The target is peptide deformylase from Paenibacillus: MSIIKPLAPPLLLMKDIIREGAPALHRRAVAVSSPPGEEDRHYMQLMMEYLKNSQDPNVASRYELRAGVGMSANQIGLDKRMCVICIQKPELQVEYELYNPVLISHSDTMIFLAAGEGCLSVDRYVPGFVPRYEWVKVQAADAWGTVNEYTFHDYTSIVVQHELDHLDGVLFYDHISLPNPFQLPDHVSVRPIIM

The starting binder is a nanobody: QVQLQESGGGLVQPGGSLRLSCAASGFILSLFSSRWYRQAPGEEREFVAFISGGDGSTNYADSVKGRFTISRDNGKNTLYLQMNSLKPEDTAVYFCVADGQLSSRSWGQGTQVTVSS

Co-folded model of the target and the binder:
């Protein structure tokens, strides 16, 4: 009889991502303990690892991963208020693990991605502009329970707001105007971001 | 609005070649990863080829390695699939698929490739 050491935790794959239509995506997530428990920190590590793998050409092609820059825990079936952000562009490389994030303040001005938004949980293209605050100030705990204040701008602000919405059961297309999905609010300063 | 339009399909004899094109509009194709998929009648969609955004790293299904080449022309915002040494089992509808901002994904409507003597 041989003794086998514990294997590394499983990777999150596309099959682990909950898709639109599932009730979990419409529920308000509950607060995580402070400091976060070991199980919650483990899932945060798995979520961050998914984002990194999805942006690595070799890993993403091997496992057929969709590229993602943000993920909220409810997208993998955990009704917990925690999310990860990982952006690996030449001009912007950031990682955040946010526990119990709270929007404190925001800009008066708005921005939107000119090509629209998508989501790991939505398997179809949904046309339309999603206006977001140009900057947001967010308070959140880290993995040790230390509460920090962050100010996010531009593309990172869009990603963070997208993930905060998930924690409240809101999908990106809930913000798209009808019947004209490209209509912008006319009472605020709003500009496109081309990435 | 994001759109993908495939072209270049048709009827070809075994051993022949075709080049498929996928013209993208509404976003910059080369900033994101793109793929070709195919679907034969009565079968599930099958991965064919991948090209990464930025550095252009490629990957292929084992069934097409050495015969198919994925590429793109950034000036024309167009994705290509060069298919050589075609076999009857390559007969399928071919779809281009492009990733976009915030995990968006768009699919073309498909182009038919038929390999028949």
């Amino acid at each position: 009889m041989s003794i086998i050491k514990p294997l590394a935790p499983p990777l999150l794959l596309m099959k682990d991502i909950i898709r639109e239509g599932a009730p979990a995506l419409h529920r308000r997530a509950v607060a995580v303990s402070s400091p976060p428990g070991e199980e919650d920190r483990h899932y945060m590590q798995l979520m961050m690892e998914y984002l990194k793998n999805s942006q690595d050409p070799n890993v993403a092609s091997r496992y057929e991963l969709r590229a993602g820059v943000g993920m909220s825990a409810n997208q993998i079936g955990l009704d917990k208020r925690m999310c990860v952000i990982c952006i690996q562009k030449p001009e912007l490389q950031v990682e955040y693990e946010l526990y119990n994030p709270v929007l404190i303040s925001h800009s008066d001005t708005m921005i939107f991605l000119a090509a629209g938004e998508g989501c790991l949980s939505v398997d179809r293209y949904v046309p339309g502009f999603v206006p977001r605050y140009e900057w947001v100030k967010v308070q959140a705990a880290d993995a040790w329970g230390t509460v920090n204040e962050y100010t996010f701008h531009d593309y990172t602000s869009i990603v963070v707001q997208h993930e905060l919405d998930h924690l409240d059961g809101v999908l990106f297309y809930d913000h798209i105007s009808l019947p004209n999905p490209f209509q912008l609010p006319d009472h605020v300063s709003v500009r496109p971001i081309i990435m | 609005q994001v759109q993908l339009q495939e072209s270049g399909g048709g009827l070809v004899q075994p051993g022949g070649s075709l080049r498929l094109s996928c013209a993208a509009s509404g976003f910059i194709l080369s900033l994101f990863s793109s793929r070709w998929y195919r679907q034969a009648p009565g079968e599930e969609r099958e991965f064919v080829a991948f090209i990464s955004g930025g550095d252009g790293s490629t990957n292929y299904a084992d069934s097409v390695k050495g015969r198919f080449t994925i590429s793109r022309d950034n000036g024309k915002n167009t994705l290509y699939l060069q298919m050589n040494s075609l076999k009857p089992e390559d007969t399928a509808v071919y779809f281009c698929v492009a990733d976009g901002q915030l995990s968006s994904r768009s699919w073309g409507q498909g182009t038919q490739v038929t390999v028949s003597s």

The site is made mostly of target loops, flanked by helices. The nanobody's CDR3 loop lies along target Glu117 to Leu120 and reaches Val159 and His162, while CDR2 meets a helix carrying target Pro57 and Ser61. Numbering runs sequentially along each chain rather than by an antibody scheme. All structures and binding outcomes here are computed predictions, not measurements.

## Round 1: Ser103

Mutating Ser103 to Trp in CDR3 brings a large predicted loss against the starting design, our first reference. The serine hydrogen-bonds with target Arg66 and Ala67 and nestles against Cys119 and Leu120. With tryptophan, the binder cannot be placed reliably, probably because the ring is too big for this space.

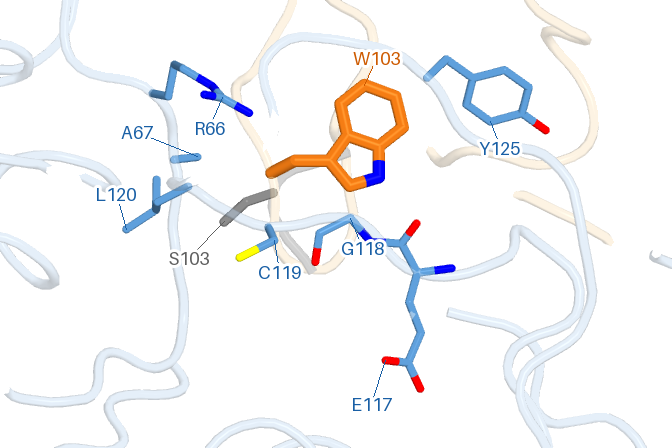
Ser103 to Trp near target Arg66, Ala67 and Cys119, with the old side chain gray, the new one orange and target residues blue. These views use one predicted model apiece and draw its polar contacts as dashes; the text counts only contacts that most of the models share.

## Round 2: Asn59 and Leu102

Asn59 to Ser in CDR2, paired with Leu102 to Lys in CDR3, underperforms badly in silico. Asn59 hydrogen-bonds to target Ser61, while Leu102 sits among target Leu113, Glu117, Val159 and His162. No credible complex emerges. Burying a charge in that partly hydrophobic pocket could be costly, though either mutation may be responsible.

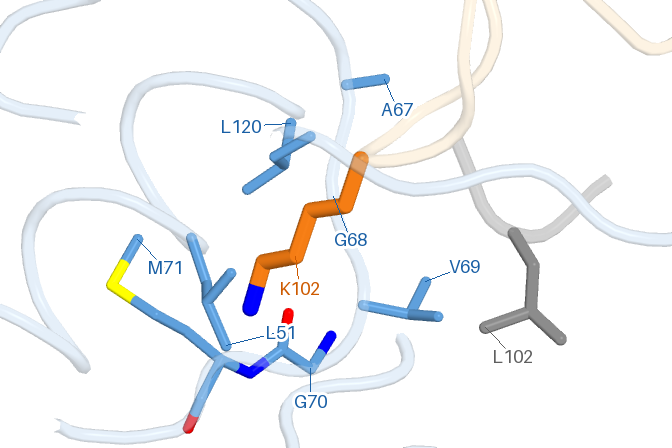
Leu102 to Lys, laid onto the earlier design's pose, near target Val69, Met71 and Leu120.

## Round 3: Phe50 and Leu102

With Phe50 to Leu in CDR2 and Leu102 to Ile, the modelled interface deteriorates sharply. The first removes a ring resting on target Ser61, and the second moves a branch closer to the backbone in the Val159 pocket. Both stay hydrophobic, suggesting a problem of shape, but the variant's placement is uncertain and the effects cannot be separated.

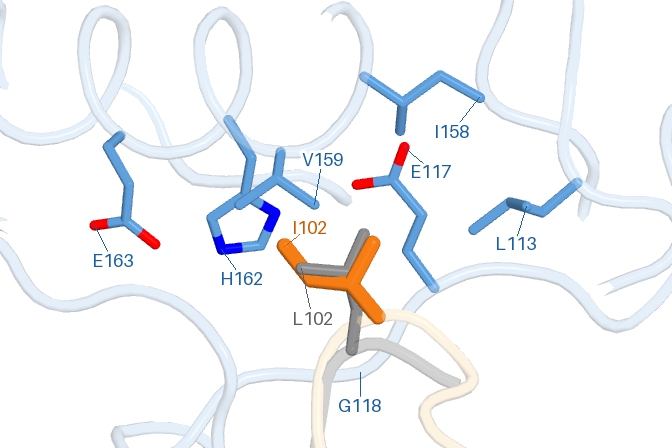
Leu102 to Ile among target Leu113, Val159 and His162.

## Round 4: Leu102

Leu102 to Phe alone makes the modelled interaction much weaker, leaving no dependable binding geometry. Leucine occupies the pocket while its backbone hydrogen-bonds with target Gly118 and Cys119. A larger, rigid ring may be unable to fit without disturbing that pairing.

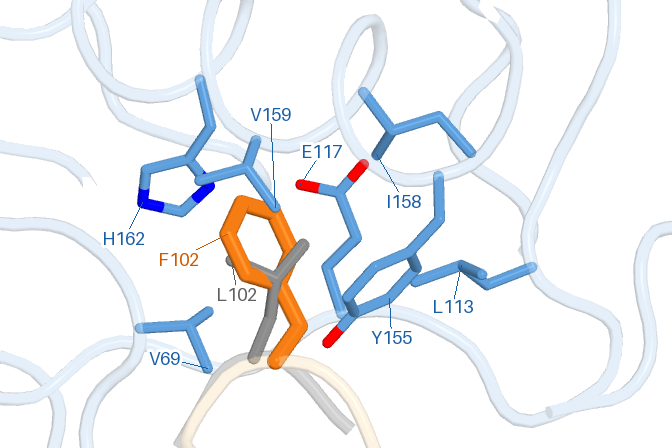
Leu102 to Phe among target Leu113, Tyr155, Val159 and His162.

## Round 5: Ser57 and Gln101

Ser57 to Lys in CDR2 and Gln101 to Glu in CDR3 yield a predicted gain, and both enter the reference. Binder Ser57 only grazes target Pro57, whereas lysine reaches target Asn58 with a hydrogen bond. Glu101 gives up glutamine's hydrogen bond to the target Met195 backbone, keeps the one to Tyr155, and uses its negative charge to form a salt bridge with target Lys89. Either mutation, or both, could supply the gain.

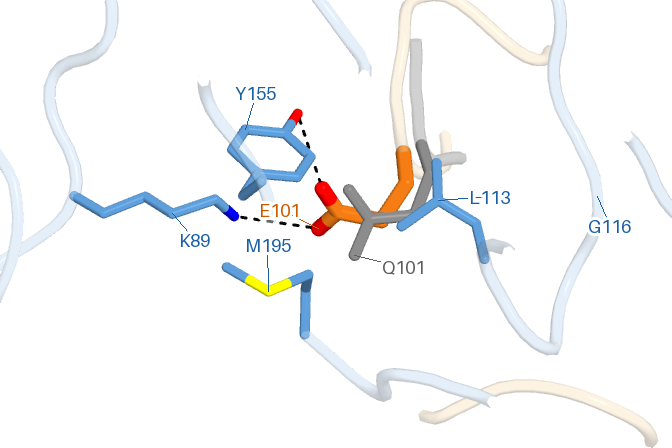
Gln101 to Glu beside target Lys89, Tyr155 and Met195.

## Round 6: Lys57 and Arg105

Reverting Lys57 to Ser while mutating CDR3's Arg105 to Trp underperforms the reference in silico. Tryptophan removes a positive charge beside target Arg66, contacts Asp123 and pairs its backbone with that of Tyr125. Serine, however, loses the hydrogen bond to target Asn58. That loss may outweigh the new contacts, or tryptophan may carry a cost of its own.

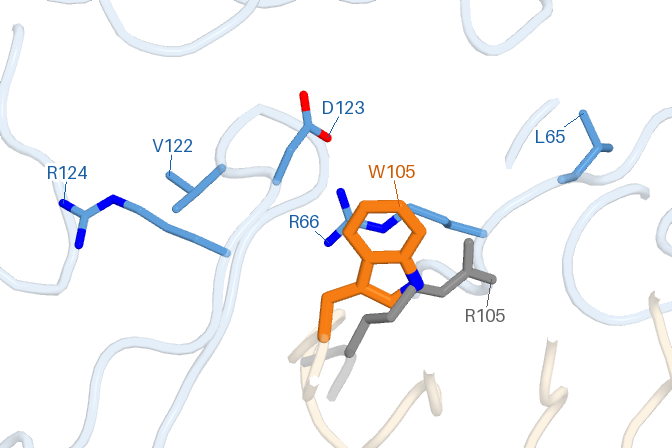
Arg105 to Trp near target Arg66 and Asp123.

## Round 7: Glu101

The modelled interaction gets weaker with Glu101 to Tyr. The ring still lies against target Leu113, Tyr155 and Met195, but the Lys89 salt bridge and the side chain's hydrogen bond to Tyr155 disappear. Contacts shift elsewhere too: new backbone hydrogen bonds form, while binder Phe47 leaves target Glu64. Added bulk seems a poor substitute for the charge.

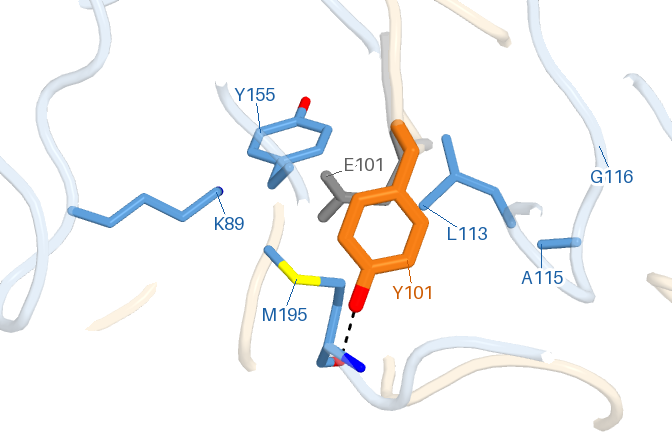
Glu101 to Tyr near target Lys89, Leu113 and Tyr155.

## Round 8: Ser104 and Arg105

Ser104 to Leu plus Arg105 to His, both in CDR3, produces a large predicted loss. Ser104 only skims target Arg66, Glu117 and Gly118, and Arg105 leans on Arg66. The variant has no trustworthy pose. Leucine might crowd the loop, but histidine's part is unknown.

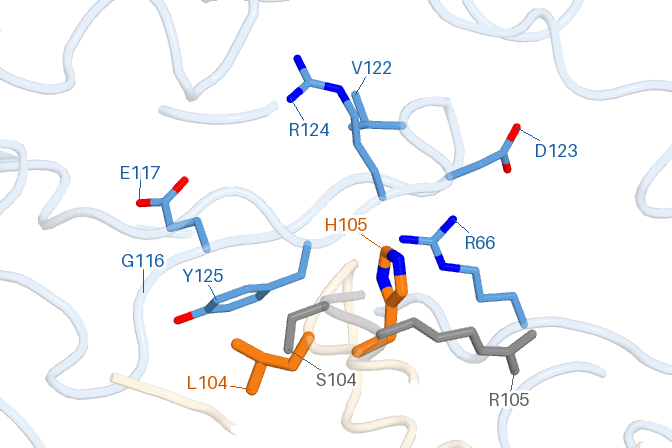
Ser104 to Leu and Arg105 to His, laid onto the earlier design's pose, near target Arg66, Glu117 and Tyr125.

## Round 9: Arg105

With Arg105 to Tyr, the modelled interface improves, and the mutation is carried forward. Tyrosine keeps the contact with target Arg66 without bringing positive charges together, and its backbone hydrogen-bonds with that of target Tyr125. Both features plausibly help. Tryptophan shares them in round 6, where the accompanying reversion may mask a benefit.

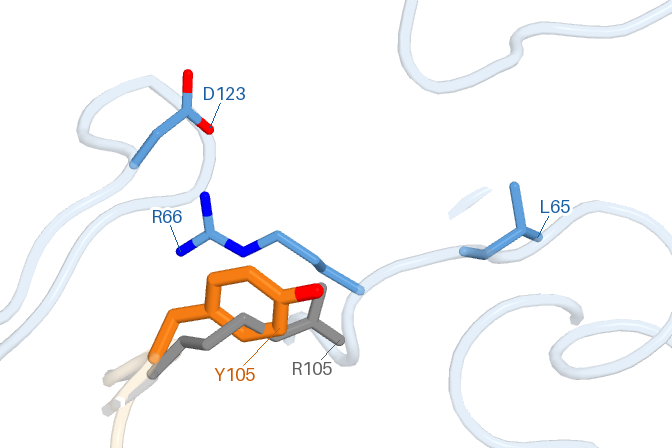
Arg105 to Tyr beside target Leu65, Arg66 and Asp123.

## Round 10: Glu101

Glu101 to Tyr, now on the reference containing Tyr105, underperforms severely in silico. It again removes the charged partner of target Lys89, and this time no reliable complex forms. The contacts do not explain why the penalty is larger here.

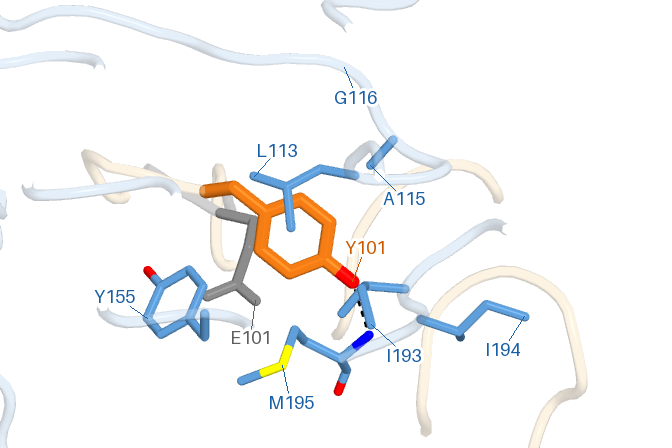
Glu101 to Tyr near target Leu113, Tyr155 and Met195.

## Round 11: Ser103 and Ser104

Combining Ser103 to Gly with Ser104 to Ala makes the modelled interaction far weaker. In the reference, Ser103 bonds with target Arg66, Ala67 and Cys119, while Ser104 merely brushes Gly118 and Tyr125. Without their hydroxyls the binder's position becomes uncertain, and this pair alone cannot show which matters more.

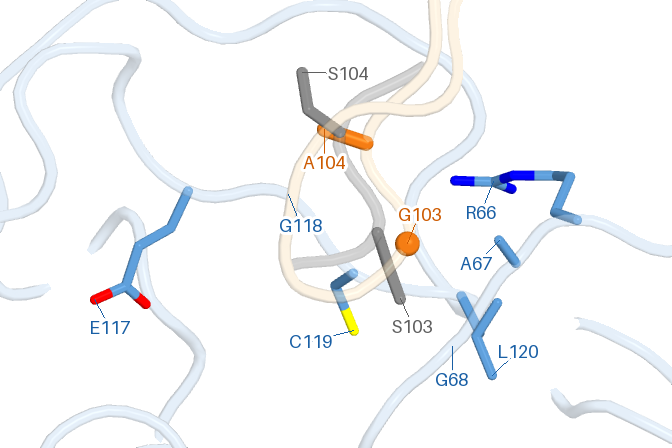
Ser103 to Gly and Ser104 to Ala near target Ala67, Gly118 and Cys119.

## Round 12: Ser103

On its own, Ser103 to Gly gives a predicted loss, though a smaller one than the pair. Glycine retains backbone hydrogen bonds with target Arg66 and Cys119, but loses the bond to Ala67 and the snug fit against Cys119 and Leu120. Taken with round 1, this suggests the position wants a small side chain that can hydrogen-bond.

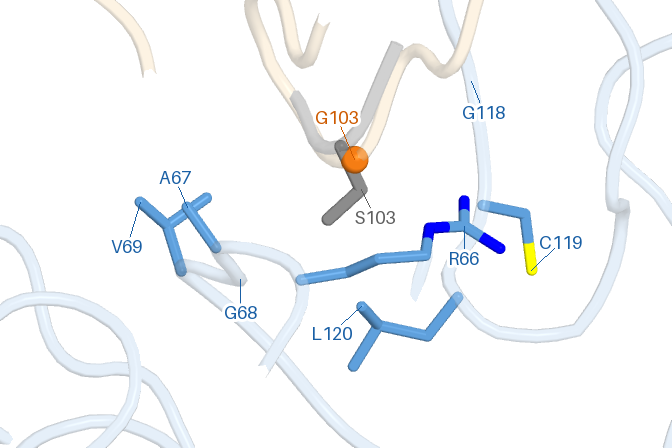
Ser103 to Gly beside target Arg66, Ala67, Cys119 and Leu120.

## Round 13: Ser104

With only Ser104 to Ala, the modelled interface deteriorates greatly. The residue's faint contacts move from target Gly118 and Tyr125 to Ala67, Gly68 and Val69. Farther away, binder Val2 loses its hydrogen bond to target Tyr125, and binder Asn59 its close fit with target Ser61. Serine may help hold the loop's shape and hence the binder's orientation, since its direct contacts hardly explain so large an effect.

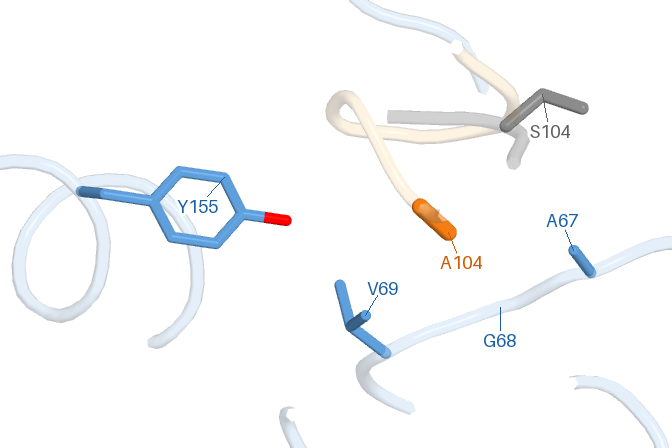
Ser104 to Ala, with the old binder laid onto the new pose, near target Ala67, Gly68 and Val69.

## Round 14: Phe50

Phe50 to Tyr outperforms the reference in silico and is kept. The ring stays against target Ser61 and now also reaches Pro57, while binder Asp99 gains contact with target Ala67. The added hydroxyl appears to extend coverage of the helix while preserving the aromatic contact.

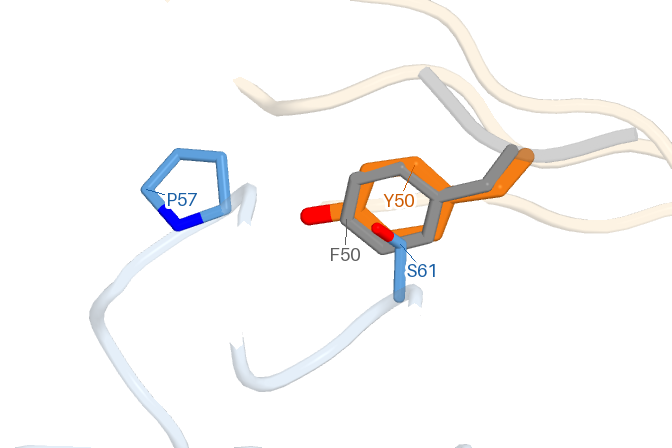
Phe50 to Tyr beside target Pro57 and Ser61.

## Round 15: Gly26

Gly26 to Ile in CDR1 leaves the modelled interaction essentially unchanged, so the reference keeps glycine. Both residues make only glancing contact around target Ala115. Binder Phe27 gains contact with target Tyr125, but binder Val2 loses its hydrogen bond there and binder Asp99 parts from target Ala67. These shifts may simply cancel.

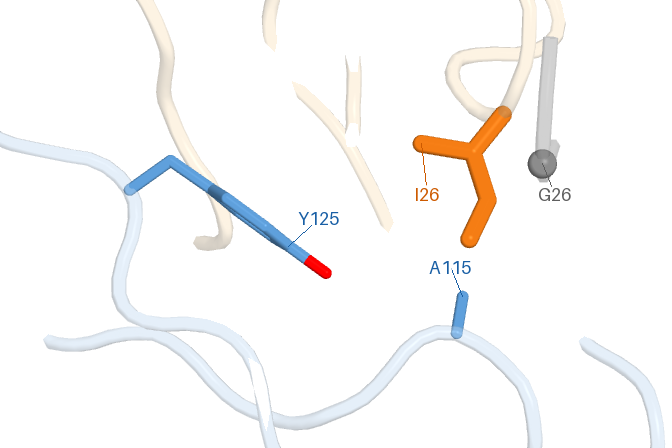
Gly26 to Ile near target Ala115 and Tyr125.

## Round 16: Lys57

Mutating Lys57 to Met makes the modelled interaction stronger, and this becomes the reference. Both side chains lie along target Pro57 and Asn58, but methionine lacks lysine's hydrogen bond to Asn58. That bond therefore looks dispensable. A long side chain covering the helix may be what counts, with an uncharged one shedding water more easily.

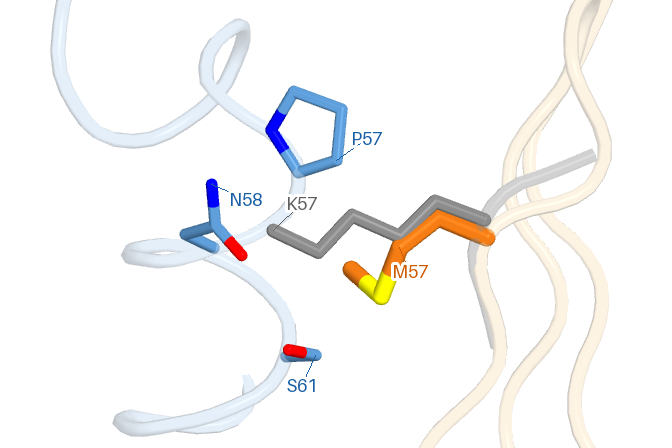
Lys57 to Met against target Pro57, Asn58 and Ser61.

## What the predictions favor

The best design overall comes from round 16: QVQLQESGGGLVQPGGSLRLSCAASGFILSLFSSRWYRQAPGEEREFVAYISGGDGMTNYADSVKGRFTISRDNGKNTLYLQMNSLKPEDTAVYFCVADGELSSYSWGQGTQVTVSS

It carries Phe50 to Tyr, Ser57 to Met, Gln101 to Glu and Arg105 to Tyr, together a large predicted gain over the start.

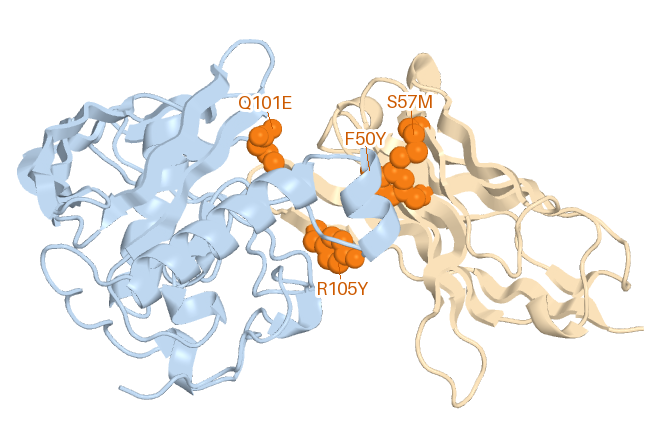
The final complex, with the target pale blue, the binder pale orange and side chains that differ from the start as orange spheres.

The predictions favor an interface centered on binder positions 101 to 105. They prefer glutamate at 101, opposite target Lys89, and leucine at 102, in the pocket lined by target Leu113, Val159 and His162. Small, polar serines suit 103 and 104, even though 104 makes little direct contact. At 105, neutral tyrosine fares better than a positive charge beside target Arg66.

In CDR2, they favor covering the target's Pro57 to Ser61 helix, with tyrosine at binder position 50 and a long, uncharged methionine at 57. The changes to avoid are aromatic rings at 101, 102 or 103 and removal of the hydroxyl at 103 or 104. Lysine or isoleucine at 102 and leucine at 104 also look risky, although each appears only alongside another mutation.